Mutating a nanobody against DNA-entry nuclease

The target is DNA-entry nuclease from Bacillaceae, possibly a single domain of it: MEVQYDAQDRMKYHPDYHPNHKKPYTTRELAYICKYYGFGKVKGVALSLGRTETTIRQLVNVLRKNETFEKYKAMGE

The starting nanobody, numbered sequentially rather than by an antibody scheme: QVQLVESGGGLVQAGGSLRLSCAASGFTIRNYIGHWYRQAPGKEREWVAAIDNGGGITHYADSVKGRFTISRDNAKNTVYLQMNSLKPEDTAVYYCNVDYFSSTGGLETYWGQGTQVTVSA

Structure prediction before any mutation:
Amino acid sequence: MEVQYDAQDRMKYHPDYHPNHKKPYTTRELAYICKYYGFGKVKGVALSLGRTETTIRQLVNVLRKNETFEKYKAMGE
Amino acid sequence: QVQLVESGGGLVQAGGSLRLSCAASGFTIRNYIGHWYRQAPGKEREWVAAIDNGGGITHYADSVKGRFTISRDNAKNTVYLQMNSLKPEDTAVYYCNVDYFSSTGGLETYWGQGTQVTVSA
């Protein structure tokens, strides 16, 4: 399967790179995401978790909107 | 009808123990992350503990670590909070919350009505 990118230069779903794409998030993943999100690390976080960058960014938007981002970040410390 | 119902709150002396239960109905909590929050009078609601959907991984706020234990029984569709060595500052309404974060970042979340815990000196 050929790797494809969207208009924002983010890798689209590919089964070899995103094995966890269809799985719900765990607390360990949420803590990891919140700890390392920002400062240009989103591509690395996505690769480490086997998920697309787009879905990681969508998740963070939800965590900020429901005001749980800091809660999950604290779990990872 | 979907709901979470907390129980087990009450009045207890400092140093005592209470066990809170959070029973879900109308849905299965197996795939949800379980949480307890609390809110003291005049304060913002604060997170207390979390338990992963598999039940093997738990997290605690520093103020309760070593004293409180979150657990779950997916067969009984219930999340628990064992509270030991209670202090007056643990006095609050305790809320159960469960979250499901889908693979696309969607959120399904439910809250209970809360149960009062009062710890006297």
């Amino acid at each position: 399967m050929e790797v494809q990118y969207d208009a924002q230069d983010r890798m689209k779903y590919h089964p070899d790179y995103h094995p966890n794409h269809k799985k719900p998030y765990t607390t360990r993943e949420l803590a990891y995401i919140c700890k390392y999100y920002g400062f240009g690390k989103v591509k690395g976080v996505a690769l480490s978790l086997g998920r697309t960058e787009t879905t990681i960014r969508q998740l963070v938007n939800v965590l900020r909107k429901n005001e749980t981002f800091e809660k999950y970040k604290a779990m990872g410390e | 009808q979907v709901q979470l119902v907390e129980s087990g709150g009450g009045l207890v002396q400092a140093g005592g123990s209470l066990r809170l239960s959070c029973a879900a109905s109308g849905f299965t909590i197996r795939n949800y992350i379980g949480h307890w929050y609390r809110q003291a009078p005049g304060k913002e609601r604060e997170w207390v503990a979390a338990i992963d959907n598999g039940g093997g991984i738990t997290h605690y706020a520093d103020s309760v670590k070593g004293r409180f234990t979150i657990s779950r029984d997916n067969a009984k569709n219930t999340v628990y909070l064992q509270m030991n060595s209670l202090k007056p500052e643990d006095t609050a309404v305790y809320y159960c919350n469960v979250d499901y974060f889908s693979s696309t970042g969607g959120l399904e979340t439910y809250w209970g009505q809360g149960t009062q815990v009062t710890v006297s000196a």

All structures and binding effects here are model predictions, not experimental findings.

Is p.Asp99Glu, in the nanobody's CDR3, better, worse or the same for binding compared with the starting design? Asp99 has no dependable contacts to describe, because the starting design cannot be placed on the target with confidence.

Prediction: Far better, and this variant becomes the parent for further mutations. Glu99 forms a salt bridge with target Lys71, and both hydrogen-bonds to and rests against target Tyr72. The extra methylene probably helps the carboxylate reach these partners.

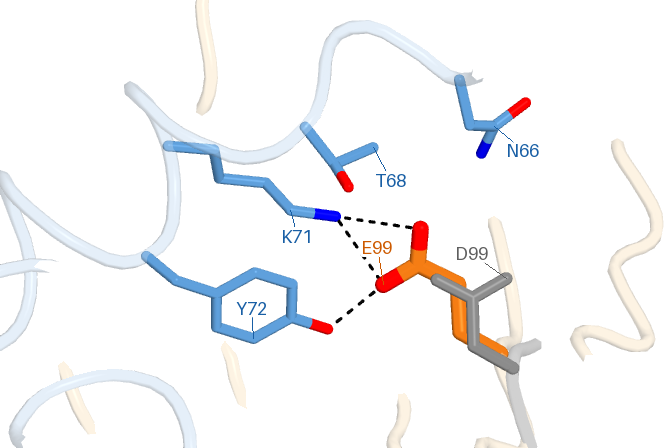
The p.Asp99Glu site near target Lys71 and Tyr72, with the old side chain gray, the new one orange and target residues blue. Here and below, any dashes link polar atoms that lie close in one sampled model; the text goes by what most predictions agree on, which may be fewer bonds.

Which is predicted to bind more tightly, the parent or p.Ile33Tyr + p.His35Phe + p.Thr104Tyr? In CDR1, Ile33 lies against target Thr27, while His35 nestles against and hydrogen-bonds to target Lys71 and Tyr72. Thr104, in CDR3, grazes target Gln58.

Prediction: The parent, by a wide margin. The variant has no reliable placement. Added bulk and the loss of histidine's polar atoms are both plausible causes, but the mutations cannot be judged separately.

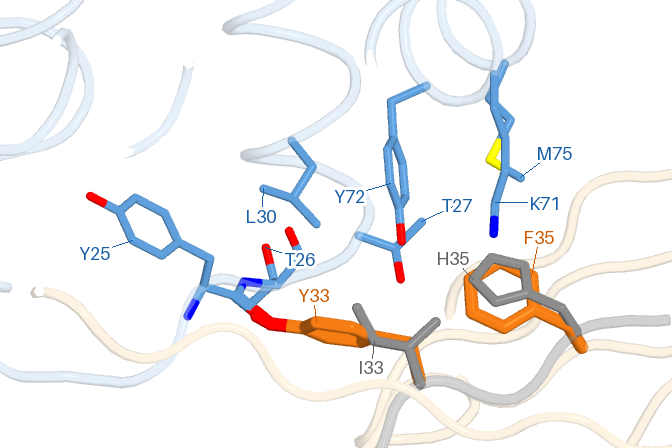
The p.Ile33Tyr and p.His35Phe sites, with target Thr27, Lys71 and Tyr72.

Good or bad for binding: p.Gly105Ala? This CDR3 glycine only brushes target Leu59 and Val62.

Prediction: Bad, so the parent stays. Ala105 makes no consistent contact, and the nanobody's Ser103 trades target Lys22 and Lys23 for Thr55. Glycine allows backbone angles that alanine resists, so the loop may be changing shape.

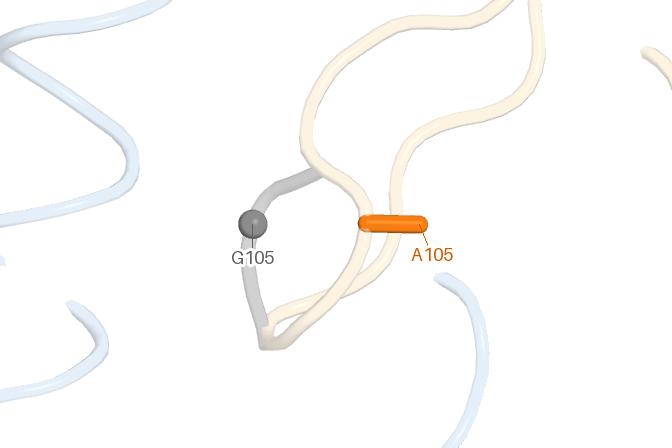
The p.Gly105Ala site, with the old binder laid onto the new pose and no target residue close enough to draw.

Does p.Ser103Ala make binding better, worse or the same? Ser103, in CDR3, sits against Lys22 and Lys23 in a target loop.

Prediction: About the same, and the mutation is not kept. Alanine touches the same lysines, suggesting that the serine hydroxyl contributes little in this parent.

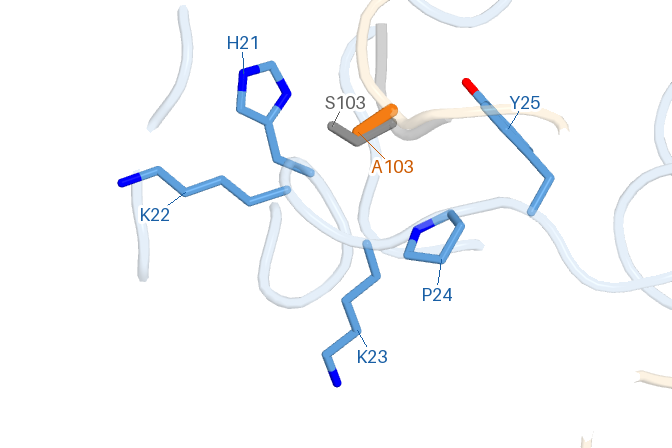
The p.Ser103Ala site beside target Lys22 and Lys23.

Between p.Ile57Val and the parent, which is expected to bind more tightly? Ile57, in CDR2, leans on target Arg28.

Prediction: Neither; they look equivalent, and the parent stands. Valine still reaches Arg28, so isoleucine's extra carbon seems dispensable.

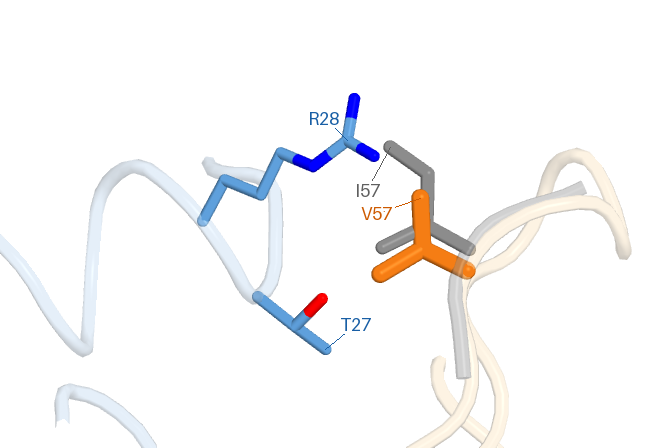
The p.Ile57Val site with target Thr27 and Arg28.

Is p.Ser103Leu good or bad for binding? The serine it replaces is the one beside target Lys22 and Lys23.

Prediction: Very bad, and it is dropped. Leu103 touches target His21, Lys22 and Thr55, but the nanobody's Phe101 loses its backbone-to-backbone hydrogen bond with target Tyr25. Since alanine is tolerated, size is the likely problem: leucine may lever CDR3 out of position.

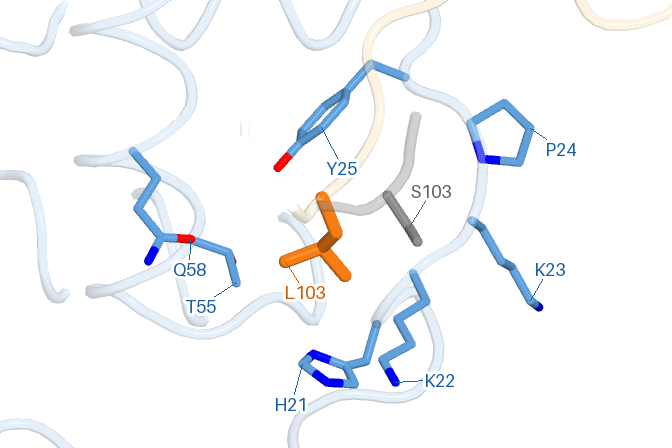
The p.Ser103Leu site among target His21, Lys22, Tyr25 and Thr55.

Is p.Ile57Val + p.Glu99Asp + p.Leu107Tyr better than the parent, worse or the same? Ile57 touches target Arg28, Glu99 engages target Lys71 and Tyr72, and Leu107, in CDR3, lies on target Val62 and Asn66.

Prediction: Better, and all three mutations pass into the new parent. Val57 and Tyr107 keep their predecessors' partners. Asp99 retains the salt bridge and hydrogen bond but no longer rests against Tyr72, and the nanobody's Ser103 slips off target Lys23. This comparison alone cannot say which mutation helps.

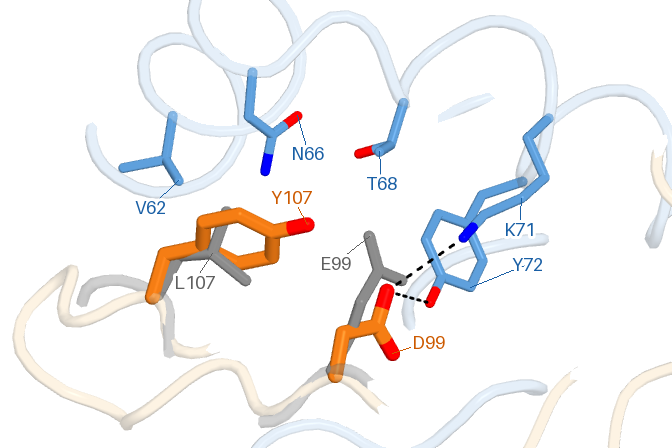
The p.Glu99Asp and p.Leu107Tyr sites, with target Val62, Asn66, Lys71 and Tyr72.

Which should bind more tightly, the reversion p.Tyr107Leu or the parent? Tyr107 covers Val62 and Asn66 on a target helix.

Prediction: The parent, by far, so tyrosine stays. Leucine touches the same residues, and the contacts alone do not explain the gap, though a broad ring may cover the helix better. This isolates Tyr107 as a major contributor to the preceding gain.

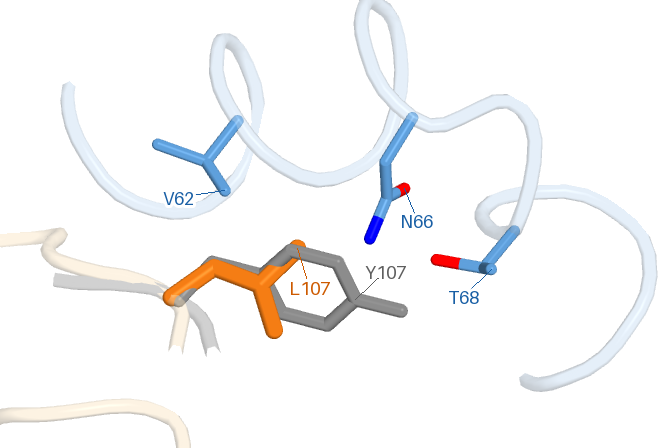
The p.Tyr107Leu site with target Val62 and Asn66.

Good or bad for binding: p.Asp52Gln + p.Asp99Gly + p.Ser103Ala? Asp52, in CDR2, touches target Thr26 and Thr27 and hydrogen-bonds to the latter's backbone. Asp99 bonds to target Lys71 and Tyr72, and Ser103 contacts target Lys22.

Prediction: Very bad, leaving the parent in place. The variant cannot be confidently positioned. Ala103 was harmless in an earlier parent, so suspicion falls on the lost aspartates, without singling out either.

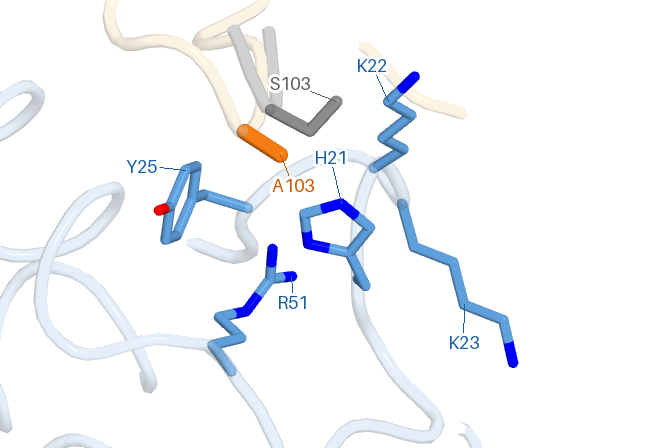
The p.Ser103Ala site in this combination, near target His21, Lys22 and Lys23.

Is binding better, worse or the same with p.Tyr100Arg? Tyr100, in CDR3, rests on target Pro24.

Prediction: Worse, and it is not kept. Arg100 finds no lasting partner, and the nanobody's Asp52 loses touch with target Thr26. Aromatic rings stack well on proline, whereas a flexible cation probably suits this lysine-rich loop poorly.

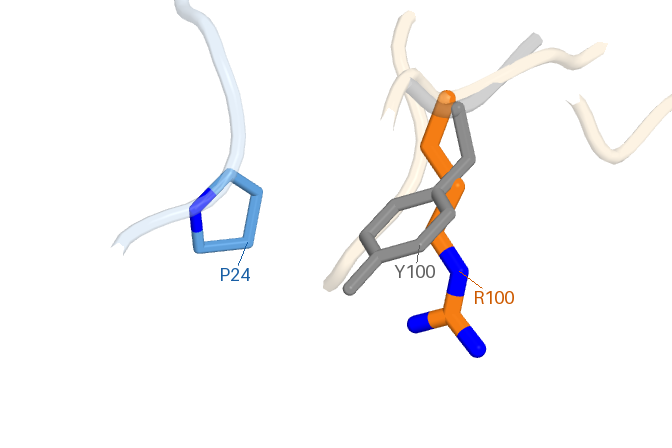
The p.Tyr100Arg site beside target Pro24.

Of p.Phe101Tyr and the parent, which is the tighter predicted binder? Phe101, in CDR3, sits among target Tyr25, Leu30, Leu59, Val62, Leu63 and Tyr72, with its backbone hydrogen-bonded to that of Tyr25.

Prediction: The parent, plainly, and it remains in place. Tyr101 keeps all these contacts and adds hydrogen bonds to target Asn66 and Thr68. Stripping water from a hydroxyl and fitting it into a largely hydrophobic pocket may cost more than those bonds repay.

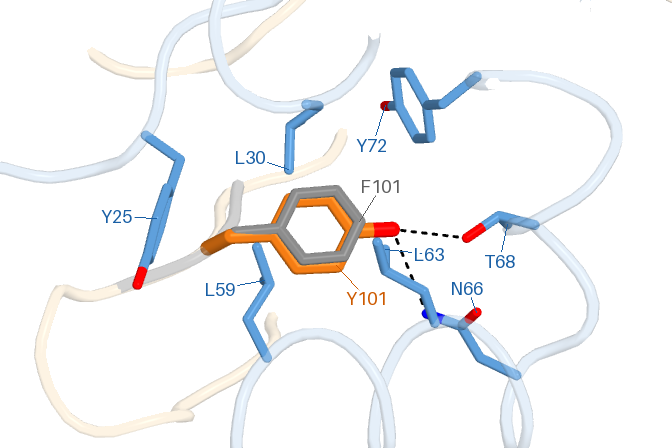
The p.Phe101Tyr site among target Tyr25, Leu30, Leu59, Leu63, Asn66, Thr68 and Tyr72.

Is p.Asp99Glu good or bad for binding in a parent carrying Val57 and Tyr107? Asp99 has a salt bridge with target Lys71 and a hydrogen bond to target Tyr72.

Prediction: Good, and this becomes the parent. Glutamate makes the same bonds, so the explanation may lie in a more comfortable reach. The earlier triple mutant apparently gained despite its aspartate.

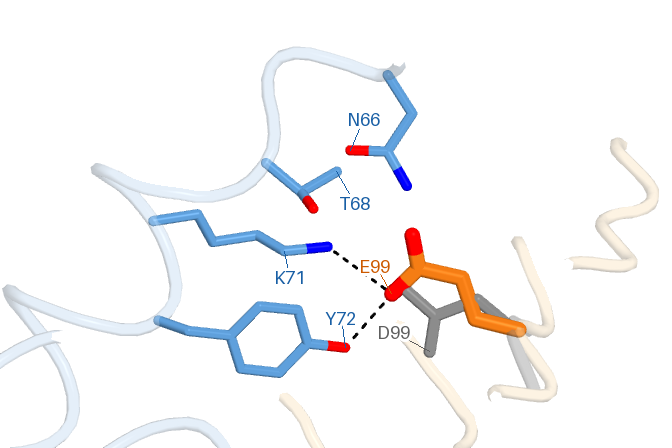
The p.Asp99Glu site in this background, with target Lys71 and Tyr72.

Does p.Tyr107Asn leave binding better, worse or the same? In the current parent, Tyr107 lies across target Val62 and Asn66 and also hydrogen-bonds to Asn66.

Prediction: Far worse, so Tyr107 remains. Asparagine preserves a hydrogen bond to Asn66 but gives up the packing. Leucine offers packing alone and also falls short, which suggests that the large ring matters, perhaps together with its hydroxyl.

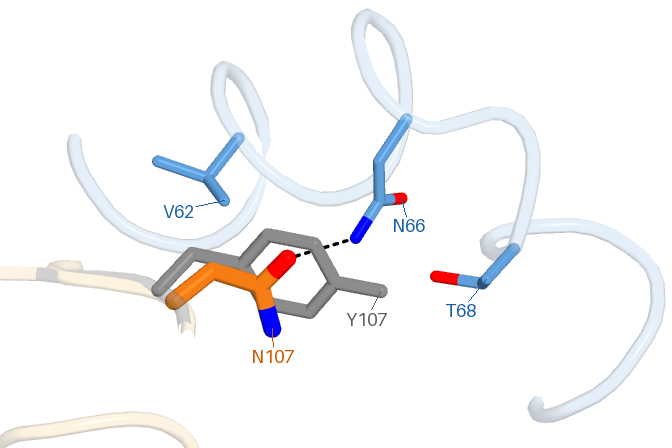
The p.Tyr107Asn site with target Val62 and Asn66.

Which is expected to hold the target more tightly, p.Ser102Asp or the parent? Ser102, in CDR3, makes only glancing contact with target Tyr25.

Prediction: The parent, by a long way, and it is retained. Asp102 hardly meets Tyr25 either, while the nanobody's Ser103 loses the hydrogen bond it makes to the target His21 backbone in this parent. An unpaired charge may be unsettling the loop.

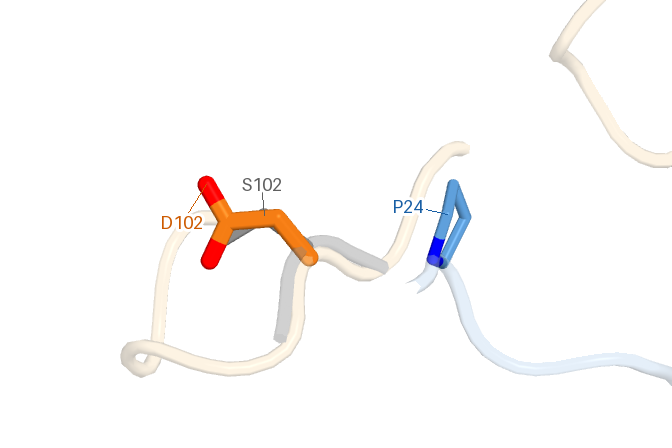
The p.Ser102Asp site near target Pro24.

Good or bad for binding: p.Asp52Gln + p.Val57Gln + p.Thr104Tyr? Asp52 touches target Thr26 and Thr27 and bonds to the Thr27 backbone. Val57 meets target Arg28, and Thr104 skims target Gln58.

Prediction: Very bad, and none is kept. Gln52 holds on to Thr26 alone. Gln57 still touches Arg28 and adds hydrogen bonds to Thr27 and to the backbone of both residues. Tyr104 stays marginal, and the nanobody's Ser103 loses its bond to target His21. Aspartate suits the exposed backbone amides at the start of a helix, so losing it may matter, but no variant tests that alone.

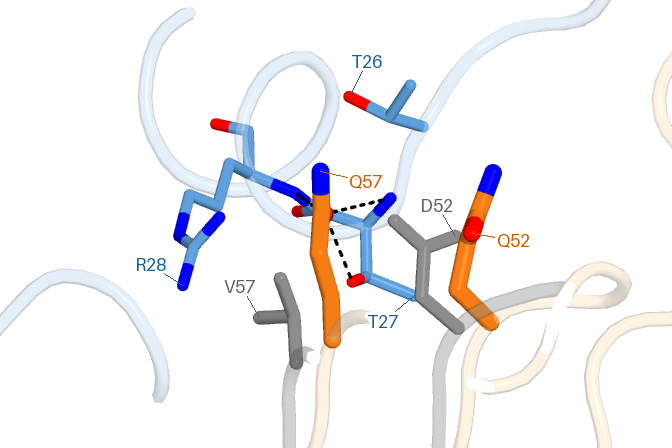
The p.Asp52Gln and p.Val57Gln sites, with target Thr26, Thr27 and Arg28.

Is p.His35Gln better, worse or the same for binding? His35 fits against target Lys71 and Tyr72 and hydrogen-bonds to both.

Prediction: About the same, so the parent is unchanged. Gln35 keeps only the bond to Lys71, and the nanobody's Ala50 loses contact with target Met75. A polar side chain that reaches Lys71 may be enough here.

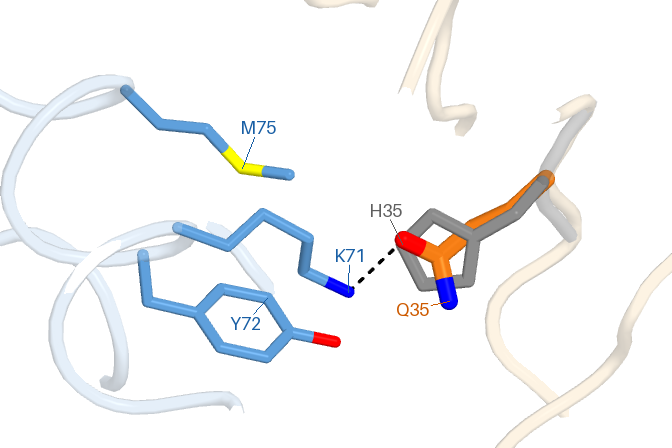
The p.His35Gln site with target Lys71, Tyr72 and Met75.

Which has the tighter predicted binding, p.His59Ala or the parent? The nanobody's His59, in CDR2, hydrogen-bonds to target Thr27 and lies against both it and target Met75.

Prediction: The parent, by a large margin, and it stays. Ala59 reaches only Met75, and the nanobody's Ser103 switches its hydrogen bond from the target's His21 backbone to that of Lys22. Histidine probably earns its place by spanning polar Thr27 and nonpolar Met75, which a methyl group cannot do.

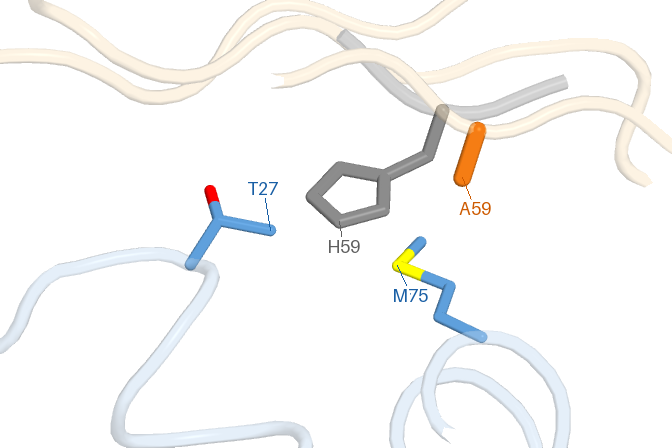
The p.His59Ala site with target Thr27 and Met75.

Is p.Val57Tyr good or bad for binding? Val57 rests against target Arg28.

Prediction: Neither, and valine is retained. Tyr57 keeps the contact and adds a hydrogen bond to Arg28, to no evident benefit. Water may compete for that bond, and with isoleucine, valine and tyrosine faring alike, the position looks permissive.

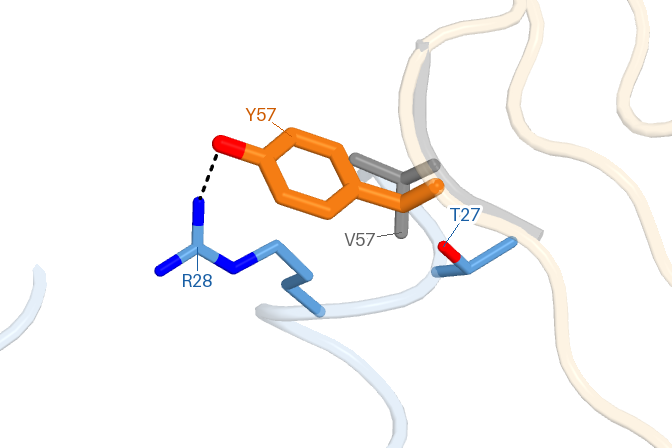
The p.Val57Tyr site with target Thr27 and Arg28.

The best design overall is p.Ile57Val + p.Asp99Glu + p.Leu107Tyr, which has a confidently modelled interface and is predicted to bind far better than the start: QVQLVESGGGLVQAGGSLRLSCAASGFTIRNYIGHWYRQAPGKEREWVAAIDNGGGVTHYADSVKGRFTISRDNAKNTVYLQMNSLKPEDTAVYYCNVEYFSSTGGYETYWGQGTQVTVSA

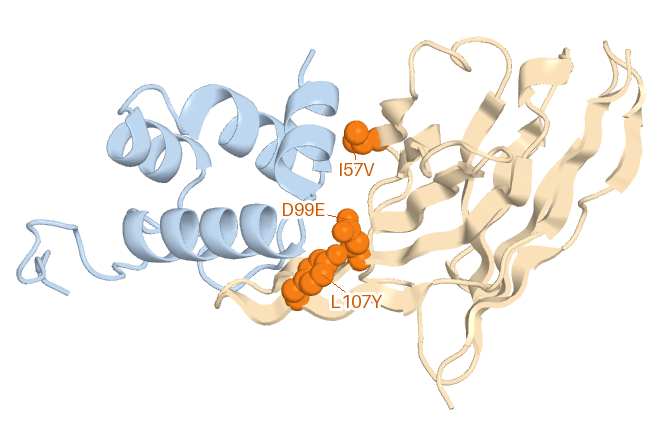
The whole final complex, with the target pale blue, the nanobody pale orange and side chains that differ from the start as orange spheres.

So what does this target want? The predictions favor a CDR3 that puts phenylalanine at 101 into the hydrophobic pocket around target Leu30, Leu59 and Leu63, with its backbone paired to target Tyr25. They favor glutamate over aspartate at 99 for target Lys71 and Tyr72, tyrosine at 107 across target Val62 and Asn66, and an aromatic ring at 100 on target Pro24. The intervening stretch does best with small, uncharged residues: serine at 102, serine or alanine at 103, and glycine at 105.

Outside CDR3, the predictions favor His59 spanning target Thr27 and Met75, and accept histidine or glutamine at 35 near target Lys71. Position 57 is flexible in what it accepts. Ile33 and Asp52, both at target Thr27, seem worth keeping, though they were changed only in combinations. Framework Tyr37 hydrogen-bonds to target Lys71, framework Trp47 touches target Lys71 and Met75, and CDR2 Ala50 meets Met75, but these were never varied.

The predictions argue against arginine at 100, a hydroxyl on the ring at 101, a negative charge at 102, bulk at 103, a side chain at 105, and shrinking the nanobody's residues at 59 or 107. They also give no reason to chase hydrogen bonds for their own sake: those added at 57 and 101 bring no predicted gain.